# Fitting a nanobody to a Rhizobium DUF6894 protein

A surface made largely of small and aliphatic side chains poses a problem of fit: a binder must cover nonpolar atoms without crowding them or leaving polar groups buried and unpaired. The site considered here, on a DUF6894 domain-containing protein from Rhizobium, is such a surface, assembled from helices, strands and loops. Every structure and binding effect described below is computed rather than measured.

Target sequence: MSLYYFHVVGQKSKIEDLEGTDCADLGAATAEAIANARDLMAHAIRQGRDRSSRSIEVRDADGTIVLTVPFRQAISEAE

Starting nanobody (VHH): DVQLVESGGGLVQPGGSLRLSCAASESIFSIDVMAWYRQGPGEQRELVAVILGETNTNYADSVKGRFTISRDNAKNMVYLLMSNLRPEDTAVYYCNRDYLGPWGQGTQVTVSS

The two are predicted to dock like this:
Amino acid sequence: MSLYYFHVVGQKSKIEDLEGTDCADLGAATAEAIANARDLMAHAIRQGRDRSSRSIEVRDADGTIVLTVPFRQAISEAE
Amino acid sequence: DVQLVESGGGLVQPGGSLRLSCAASESIFSIDVMAWYRQGPGEQRELVAVILGETNTNYADSVKGRFTISRDNAKNMVYLLMSNLRPEDTAVYYCNRDYLGPWGQGTQVTVSS
Repeated sequence: MSLYYFHVVGQKSKIEDLEGTDCADLGAATAEAIANARDLMAHAIRQGRDRSSRSIEVRDADGTIVLTVPFRQAISEAE
Repeated sequence: DVQLVESGGGLVQPGGSLRLSCAASESIFSIDVMAWYRQGPGEQRELVAVILGETNTNYADSVKGRFTISRDNAKNMVYLLMSNLRPEDTAVYYCNRDYLGPWGQGTQVTVSS
């Protein structure tokens, strides 16, 4: 288990994750980031907002960025 | 629910190369997080590489610059290209979707001089 931080970043904004989440490894942290992005987009859509241009910036306990997940990468473009 | 079958392992000399394949029983999509793990003798299973989409990748420090994860969603395949192999890369290699079980049987890679 390692502590990962899931910051929400936009063009001119950053919402910091001060608490962090324990994940088994980076694979688990990536899955968590995808779930977070989907939840945030779903909530925004219900409020009439499109926030799909944001990203989840995943950092480890040392502060190193280990992955950045664009919200749009958490969803498929429909046919 | 999806079954993943690993193949492509074998015996190789140090400095050699192998390409592992992971065949999925159902469609895999760009939104699926695919990963390779490995478990050496007496060791815990450890992450080797992760891929989201086609180019959003990260690797364990021990394999950076030597291993490349890739995927072909049209063929329901995930690959691990291993180059400059070392004895410490000896392990059973597993692929995984979304960090979910169950794990397959894996494919054995043995690097021996």

Numbering is sequential along each chain, and residues belong to the binder unless assigned to the target. Each step modifies the working design, the best so far.

## Ile31Leu and Asn56Tyr

These changes are predicted to impair binding severely. In CDR1, Ile31 rests on target Ala74 and Ile75; in CDR2, Asn56 lies against target Leu67 and hydrogen-bonds to target Gln73 and the Thr68 backbone. The variant cannot be placed reliably. A bulky phenol may be unable to reproduce the amide's bonds, and the starting design stays.

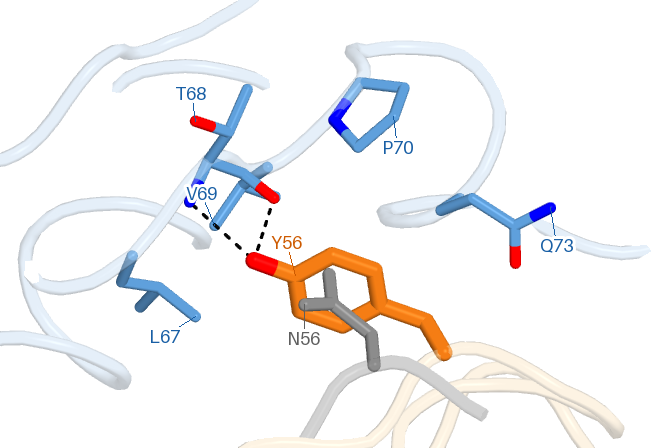
Asn56Tyr, with the old side chain gray, the new one orange, and target residues including Leu67, Thr68 and Gln73 blue. Each close-up shows one of several predicted models, with close polar atoms joined by dashes; some don't hold up in repeat predictions, and the text doesn't count them.

## Val33Phe and Val50His

Computed binding goes down sharply with this pair. Val33 in CDR1 and Val50 in CDR2 both meet target Thr30, and Val50 also covers target Leu26. No dependable complex emerges, possibly because two rings overfill the space the valines occupy.

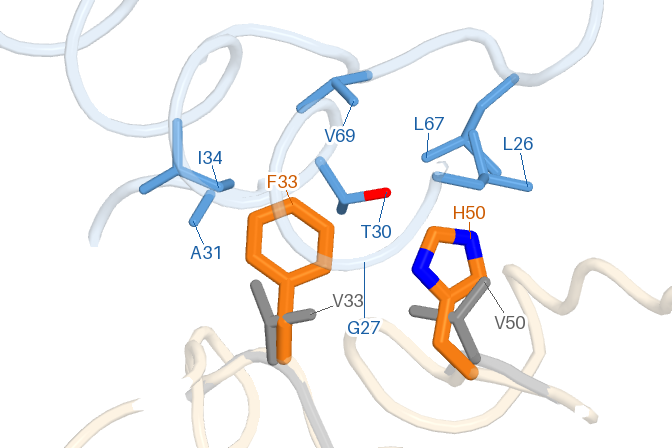
Val33Phe and Val50His, superimposed on the earlier pose near target Leu26 and Thr30.

## Asn58Arg and Tyr99Asp

The calculation strongly disfavors this combination. Asn58 in CDR2 contacts target Leu26 and hydrogen-bonds to the backbone of target Val66, while Tyr99 in CDR3 covers target Ala24 and Ala28. The new geometry is uncertain, but desolvating charges against these nonpolar patches could be costly.

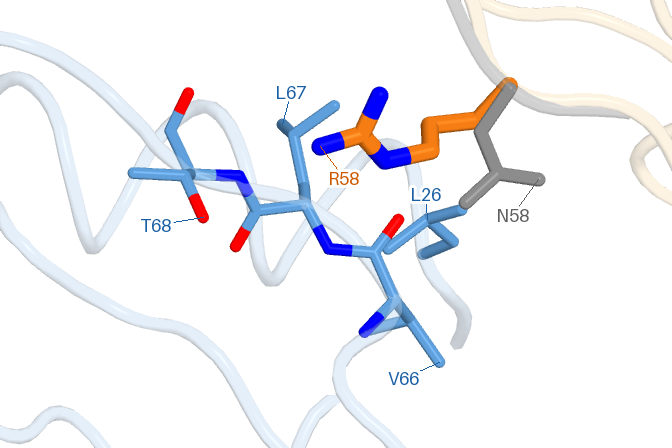
Asn58Arg, overlaid on the earlier pose beside target Leu26 and Val66.

## Glu54Asp and Asn58Gly

Together these CDR2 changes are predicted to improve binding, and both enter the working design. Neither acid at 54 holds a steady target contact. Gly58 gives up the asparagine's hydrogen bond and only grazes target Leu26, Val66 and Leu67. The contacts do not explain the gain, although glycine may let the backbone settle more comfortably.

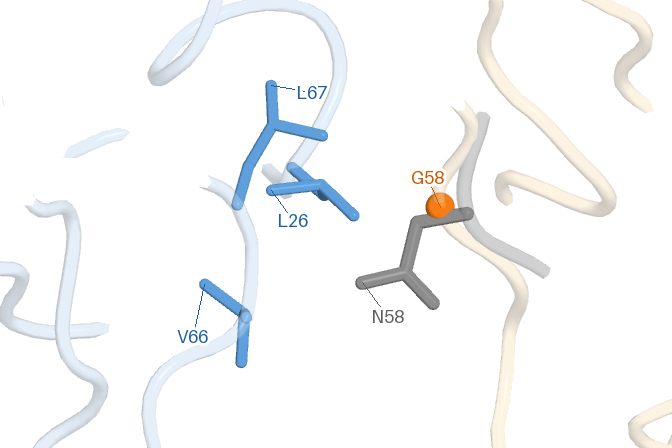
Asn58Gly beside target Leu26, Val66 and Leu67.

## Thr55Gly and Thr57Ser

Computed binding goes up, and both CDR2 changes are kept. Position 55 has no lasting contact before or after, while Ser57 brushes target Val66 as well as the Leu67 that threonine skims.

Elsewhere, the Ser30 and Asp54 backbones gain hydrogen bonds to target Gln73, and Val50 reaches target Leu67. Ile31 loses target Ala74, and framework Tyr37 loses its bond and packing with target Asp25. Removing two β-branched residues plausibly lets the loop reseat.

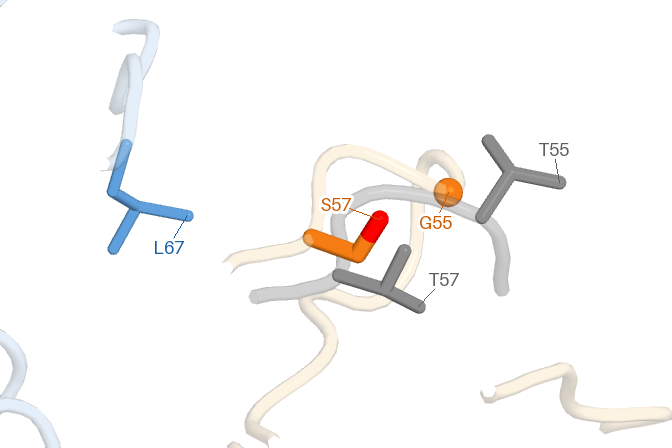
Thr55Gly and Thr57Ser with target Leu67.

## Val33Ile, Leu52Met and Tyr99Leu

This variant is much less likely to bind, by the model, and its pose shifts. Residue 33 keeps target Ile34 but trades Thr30 for Gln73. Met52 in CDR2 adds target Leu67 and Pro70 to the leucine's partners, Val69 and Gln73. Residue 99 leaves target Gly27, Ala28 and Ala31 for Thr30.

The Ile31 and Gly53 backbones gain bonds to target Gln73, but Ile31, Leu47 and Val50 lose target Ile75, Asp25 and Leu26, respectively. The new contacts apparently do not repay the disturbed fit.

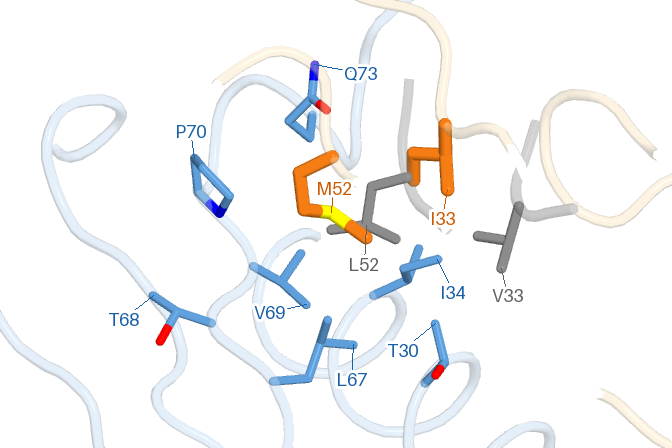
Leu52Met and Val33Ile among target Ile34, Val69, Pro70 and Gln73.

## Asp98Leu and Gly101Glu

Computed binding is essentially unchanged by this CDR3 pair, which is not adopted. Asp98 has no steady partner, whereas Leu98 lies on target Gly27, Thr30 and Ala31; position 101 remains unengaged. A backbone bond to target Gln73 passes from Ser30 to Gly53, and Leu47 loses target Asp25, so gains and losses may cancel.

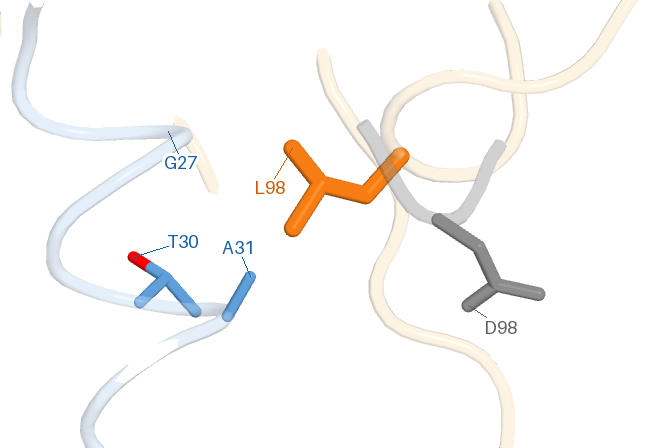
Asp98Leu against target Gly27, Thr30 and Ala31.

## Ser57Thr and Tyr99Gly

These changes are predicted to weaken binding greatly, leaving no trustworthy pose. Threonine restores a branch where Ser57 skims target Val66 and Leu67, and glycine removes the ring covering target Gly27, Ala28 and Ala31. Either crowding or lost packing could be responsible.

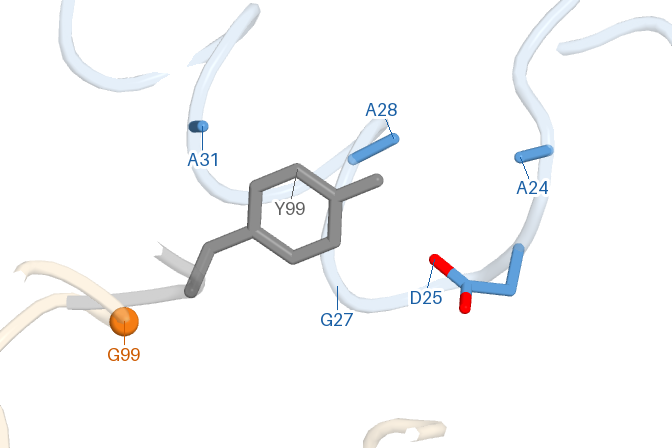
Tyr99Gly near target Gly27, Ala28 and Ala31.

## Gly53Lys and Asn56Arg

The pair is heavily disfavored by the calculation. Gly53 lightly touches target Gln73, as Asn56 does target Leu67, Thr68 and Pro70. The variant's placement is unresolved; two long cations may find neither room nor a countercharge there.

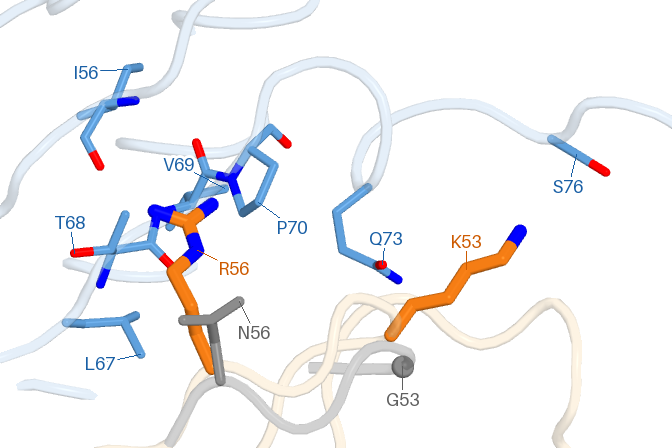
Gly53Lys and Asn56Arg, laid onto the earlier pose near target Thr68, Pro70 and Gln73.

## Phe29Arg, Asp98Leu and Leu100Gly

This trio is predicted to strengthen binding and is carried forward. Leu98 replaces an unengaged carboxylate with nonpolar contact on target Gly27 and Thr30. Positions 29 in CDR1 and 100 in CDR3 have no persistent partners before or after. Tyr99 loses target Gly27 and Ala28, and Leu47 loses target Asp25.

Leucine seems suited to this helix face, but it brings no net gain alongside Gly101Glu, so it cannot take sole credit. The other changes may act through loop shape.

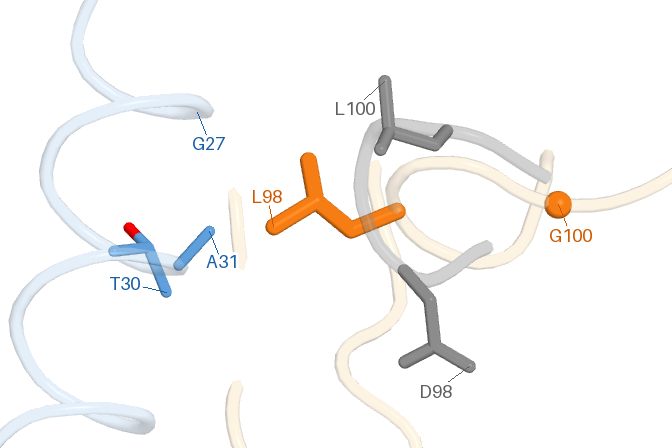
Asp98Leu and Leu100Gly with target Gly27, Thr30 and Ala31.

## Leu52Phe and Asn56Ser

Computed binding falls steeply. In the working design, Leu52 sits against target Val69 and Gln73, and Asn56 against target Thr68. No credible complex results, perhaps because the rigid ring fits poorly or serine is too short to keep the contact.

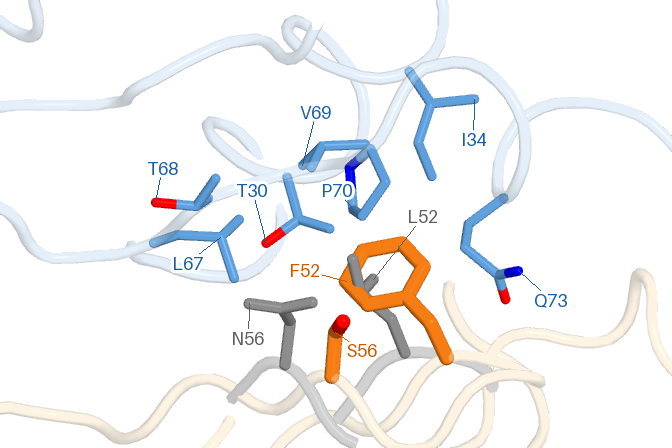
Leu52Phe and Asn56Ser near target Thr68, Val69 and Gln73.

## Ser57Leu and Gly58Leu

By the model, two leucines here make binding far less likely. Ser57 and Gly58 just reach target Val66 and Leu67, with Gly58 also grazing target Leu26. The variant lacks a reliable pose, suggesting that light contact need not mean spare room.

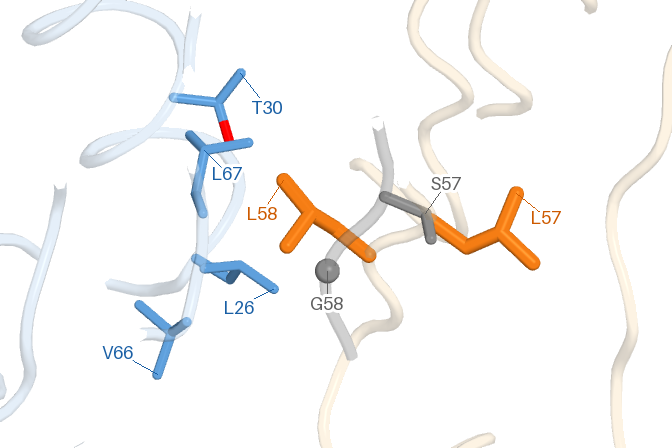
Ser57Leu and Gly58Leu beside target Leu26, Val66 and Leu67.

## Ile31Asp, Asn56Trp and Ser57Val

These changes are predicted to impair binding greatly, and the new contacts cannot be assigned. Aspartate puts charge where Ile31 meets target Ile75 and Ser76. Tryptophan adds bulk by target Thr68, and valine adds branching by target Val66 and Leu67. Any of these could contribute.

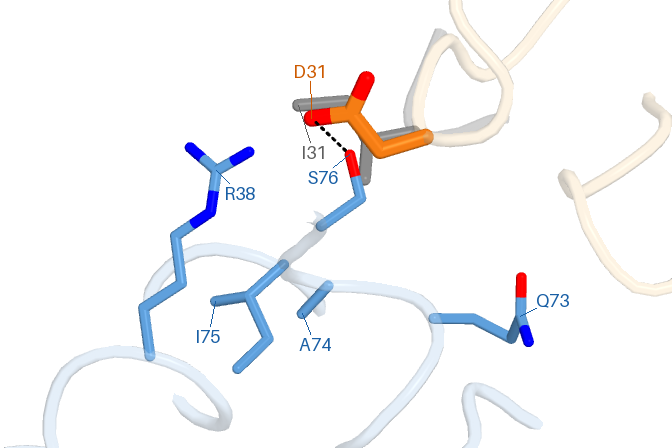
Ile31Asp near target Arg38, Ile75 and Ser76.

## Leu52Phe and Gly58Leu

The calculation strongly disfavors this pairing and finds no convincing arrangement. Residue 52 grows against target Val69 and Gln73, and residue 58 beside target Leu26, Val66 and Leu67. Crowding is plausible, though neither change is tested alone.

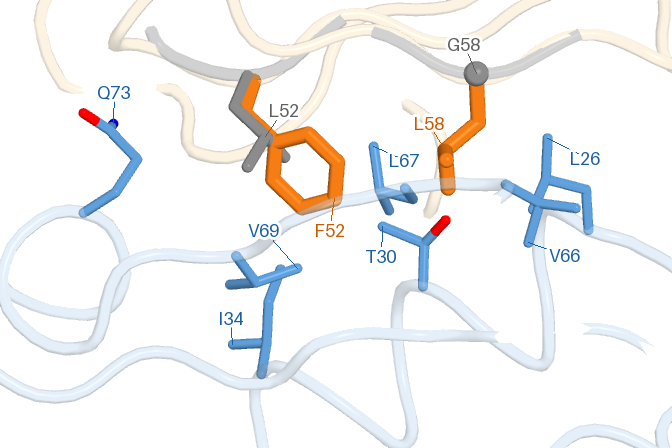
Leu52Phe and Gly58Leu, superimposed on the earlier pose near target Leu26, Leu67 and Val69.

## Asn56Lys and Leu98Asn

Computed binding drops far below that of the working design, with no well-defined complex. Lysine brings length and charge to Asn56's contact with target Thr68. Asparagine resembles Leu98 in size, but its amide is probably a poorer cover for target Gly27 and Thr30.

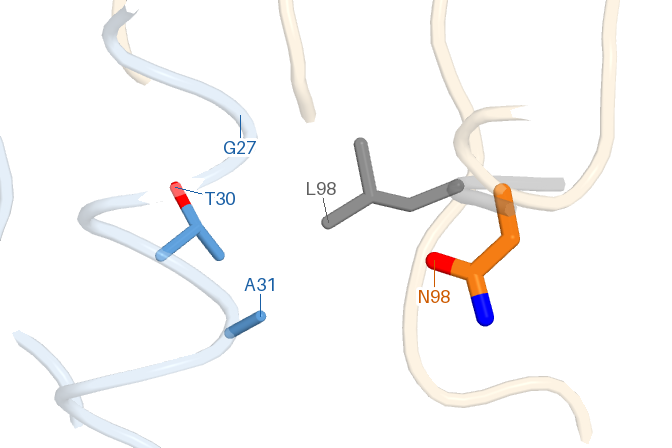
Leu98Asn, overlaid on the earlier pose by target Gly27, Thr30 and Ala31.

## Gly53His, Ser57Ile and Tyr99Phe

This set is predicted to weaken binding drastically, and its pose is uncertain. Tyr99, which contacts target Ala31, loses only a hydroxyl. The added bulk at 53, near target Gln73, and at 57, near target Val66 and Leu67, may matter more, but the effects cannot be separated.

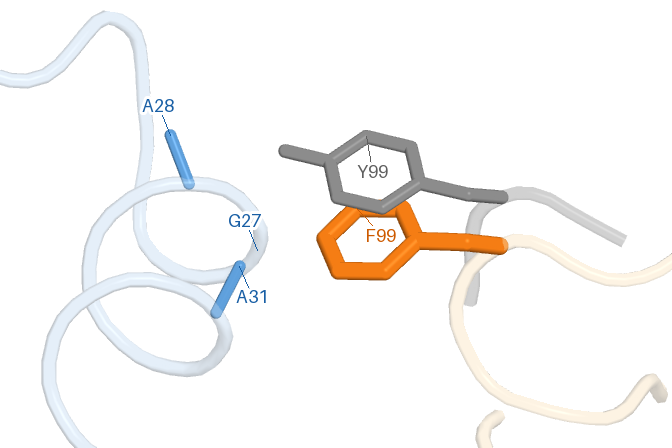
Tyr99Phe beside target Gly27, Ala28 and Ala31.

## Ile31Leu, Leu52Gln and Gly58Phe

The model makes this variant far less likely to bind and cannot position it securely. Leu31 moves a branch beside target Ile75 and Ser76, Gln52 brings polarity to target Val69, and Phe58 adds a ring where glycine skims target Leu26, Val66 and Leu67. Both shape and polarity may be mismatched.

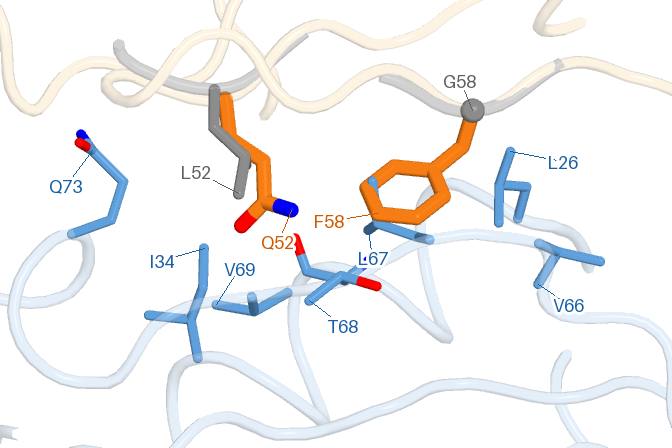
Leu52Gln and Gly58Phe, laid onto the earlier pose near target Leu26, Val69 and Gln73.

## What the target asks of a binder

The best design carries Phe29Arg, Glu54Asp, Thr55Gly, Thr57Ser, Asn58Gly, Asp98Leu and Leu100Gly. It is predicted to bind far better than the start, with a confidently modelled interface.

Final sequence: DVQLVESGGGLVQPGGSLRLSCAASESIRSIDVMAWYRQGPGEQRELVAVILGDGNSGYADSVKGRFTISRDNAKNMVYLLMSNLRPEDTAVYYCNRLYGGPWGQGTQVTVSS

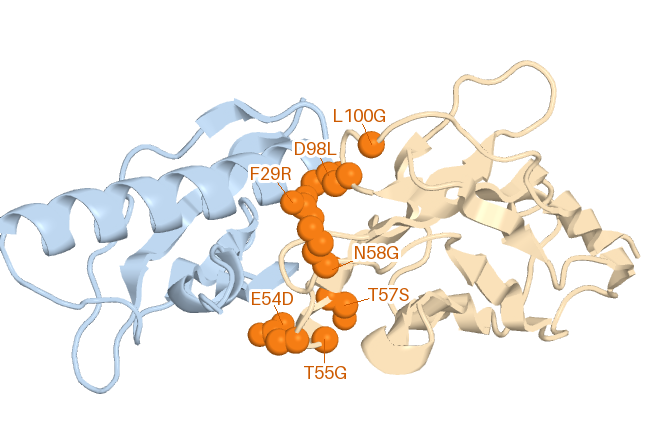
The final complex, with the target pale blue, the binder pale orange, and side chains differing from the start as orange spheres.

The predictions favor moderately sized aliphatic side chains across the interface: Ile31 on target Ile75 and Ser76, Val33 on target Thr30, Leu47 and Val50 on target Leu26, and Leu52 on target Val69. Leu98 and aromatic Tyr99 cover the target helix at Gly27, Thr30 and Ala31. Polar recognition centres on target Gln73, which bonds to the Ser30 and Asp54 backbones, while the compact amide of Asn56 meets target Thr68. Framework Asp61 lies near target Asp60, a possible repulsion left untested.

The calculations also favor small CDR2 residues, with glycine at 53, 55 and 58 and serine at 57. They disfavor variants that enlarge 53, 57 or 58, replace Asn56 or Tyr99, or bring rings or charge to the aliphatic contacts. Because the changes come in groups, these preferences describe combinations more securely than single residues.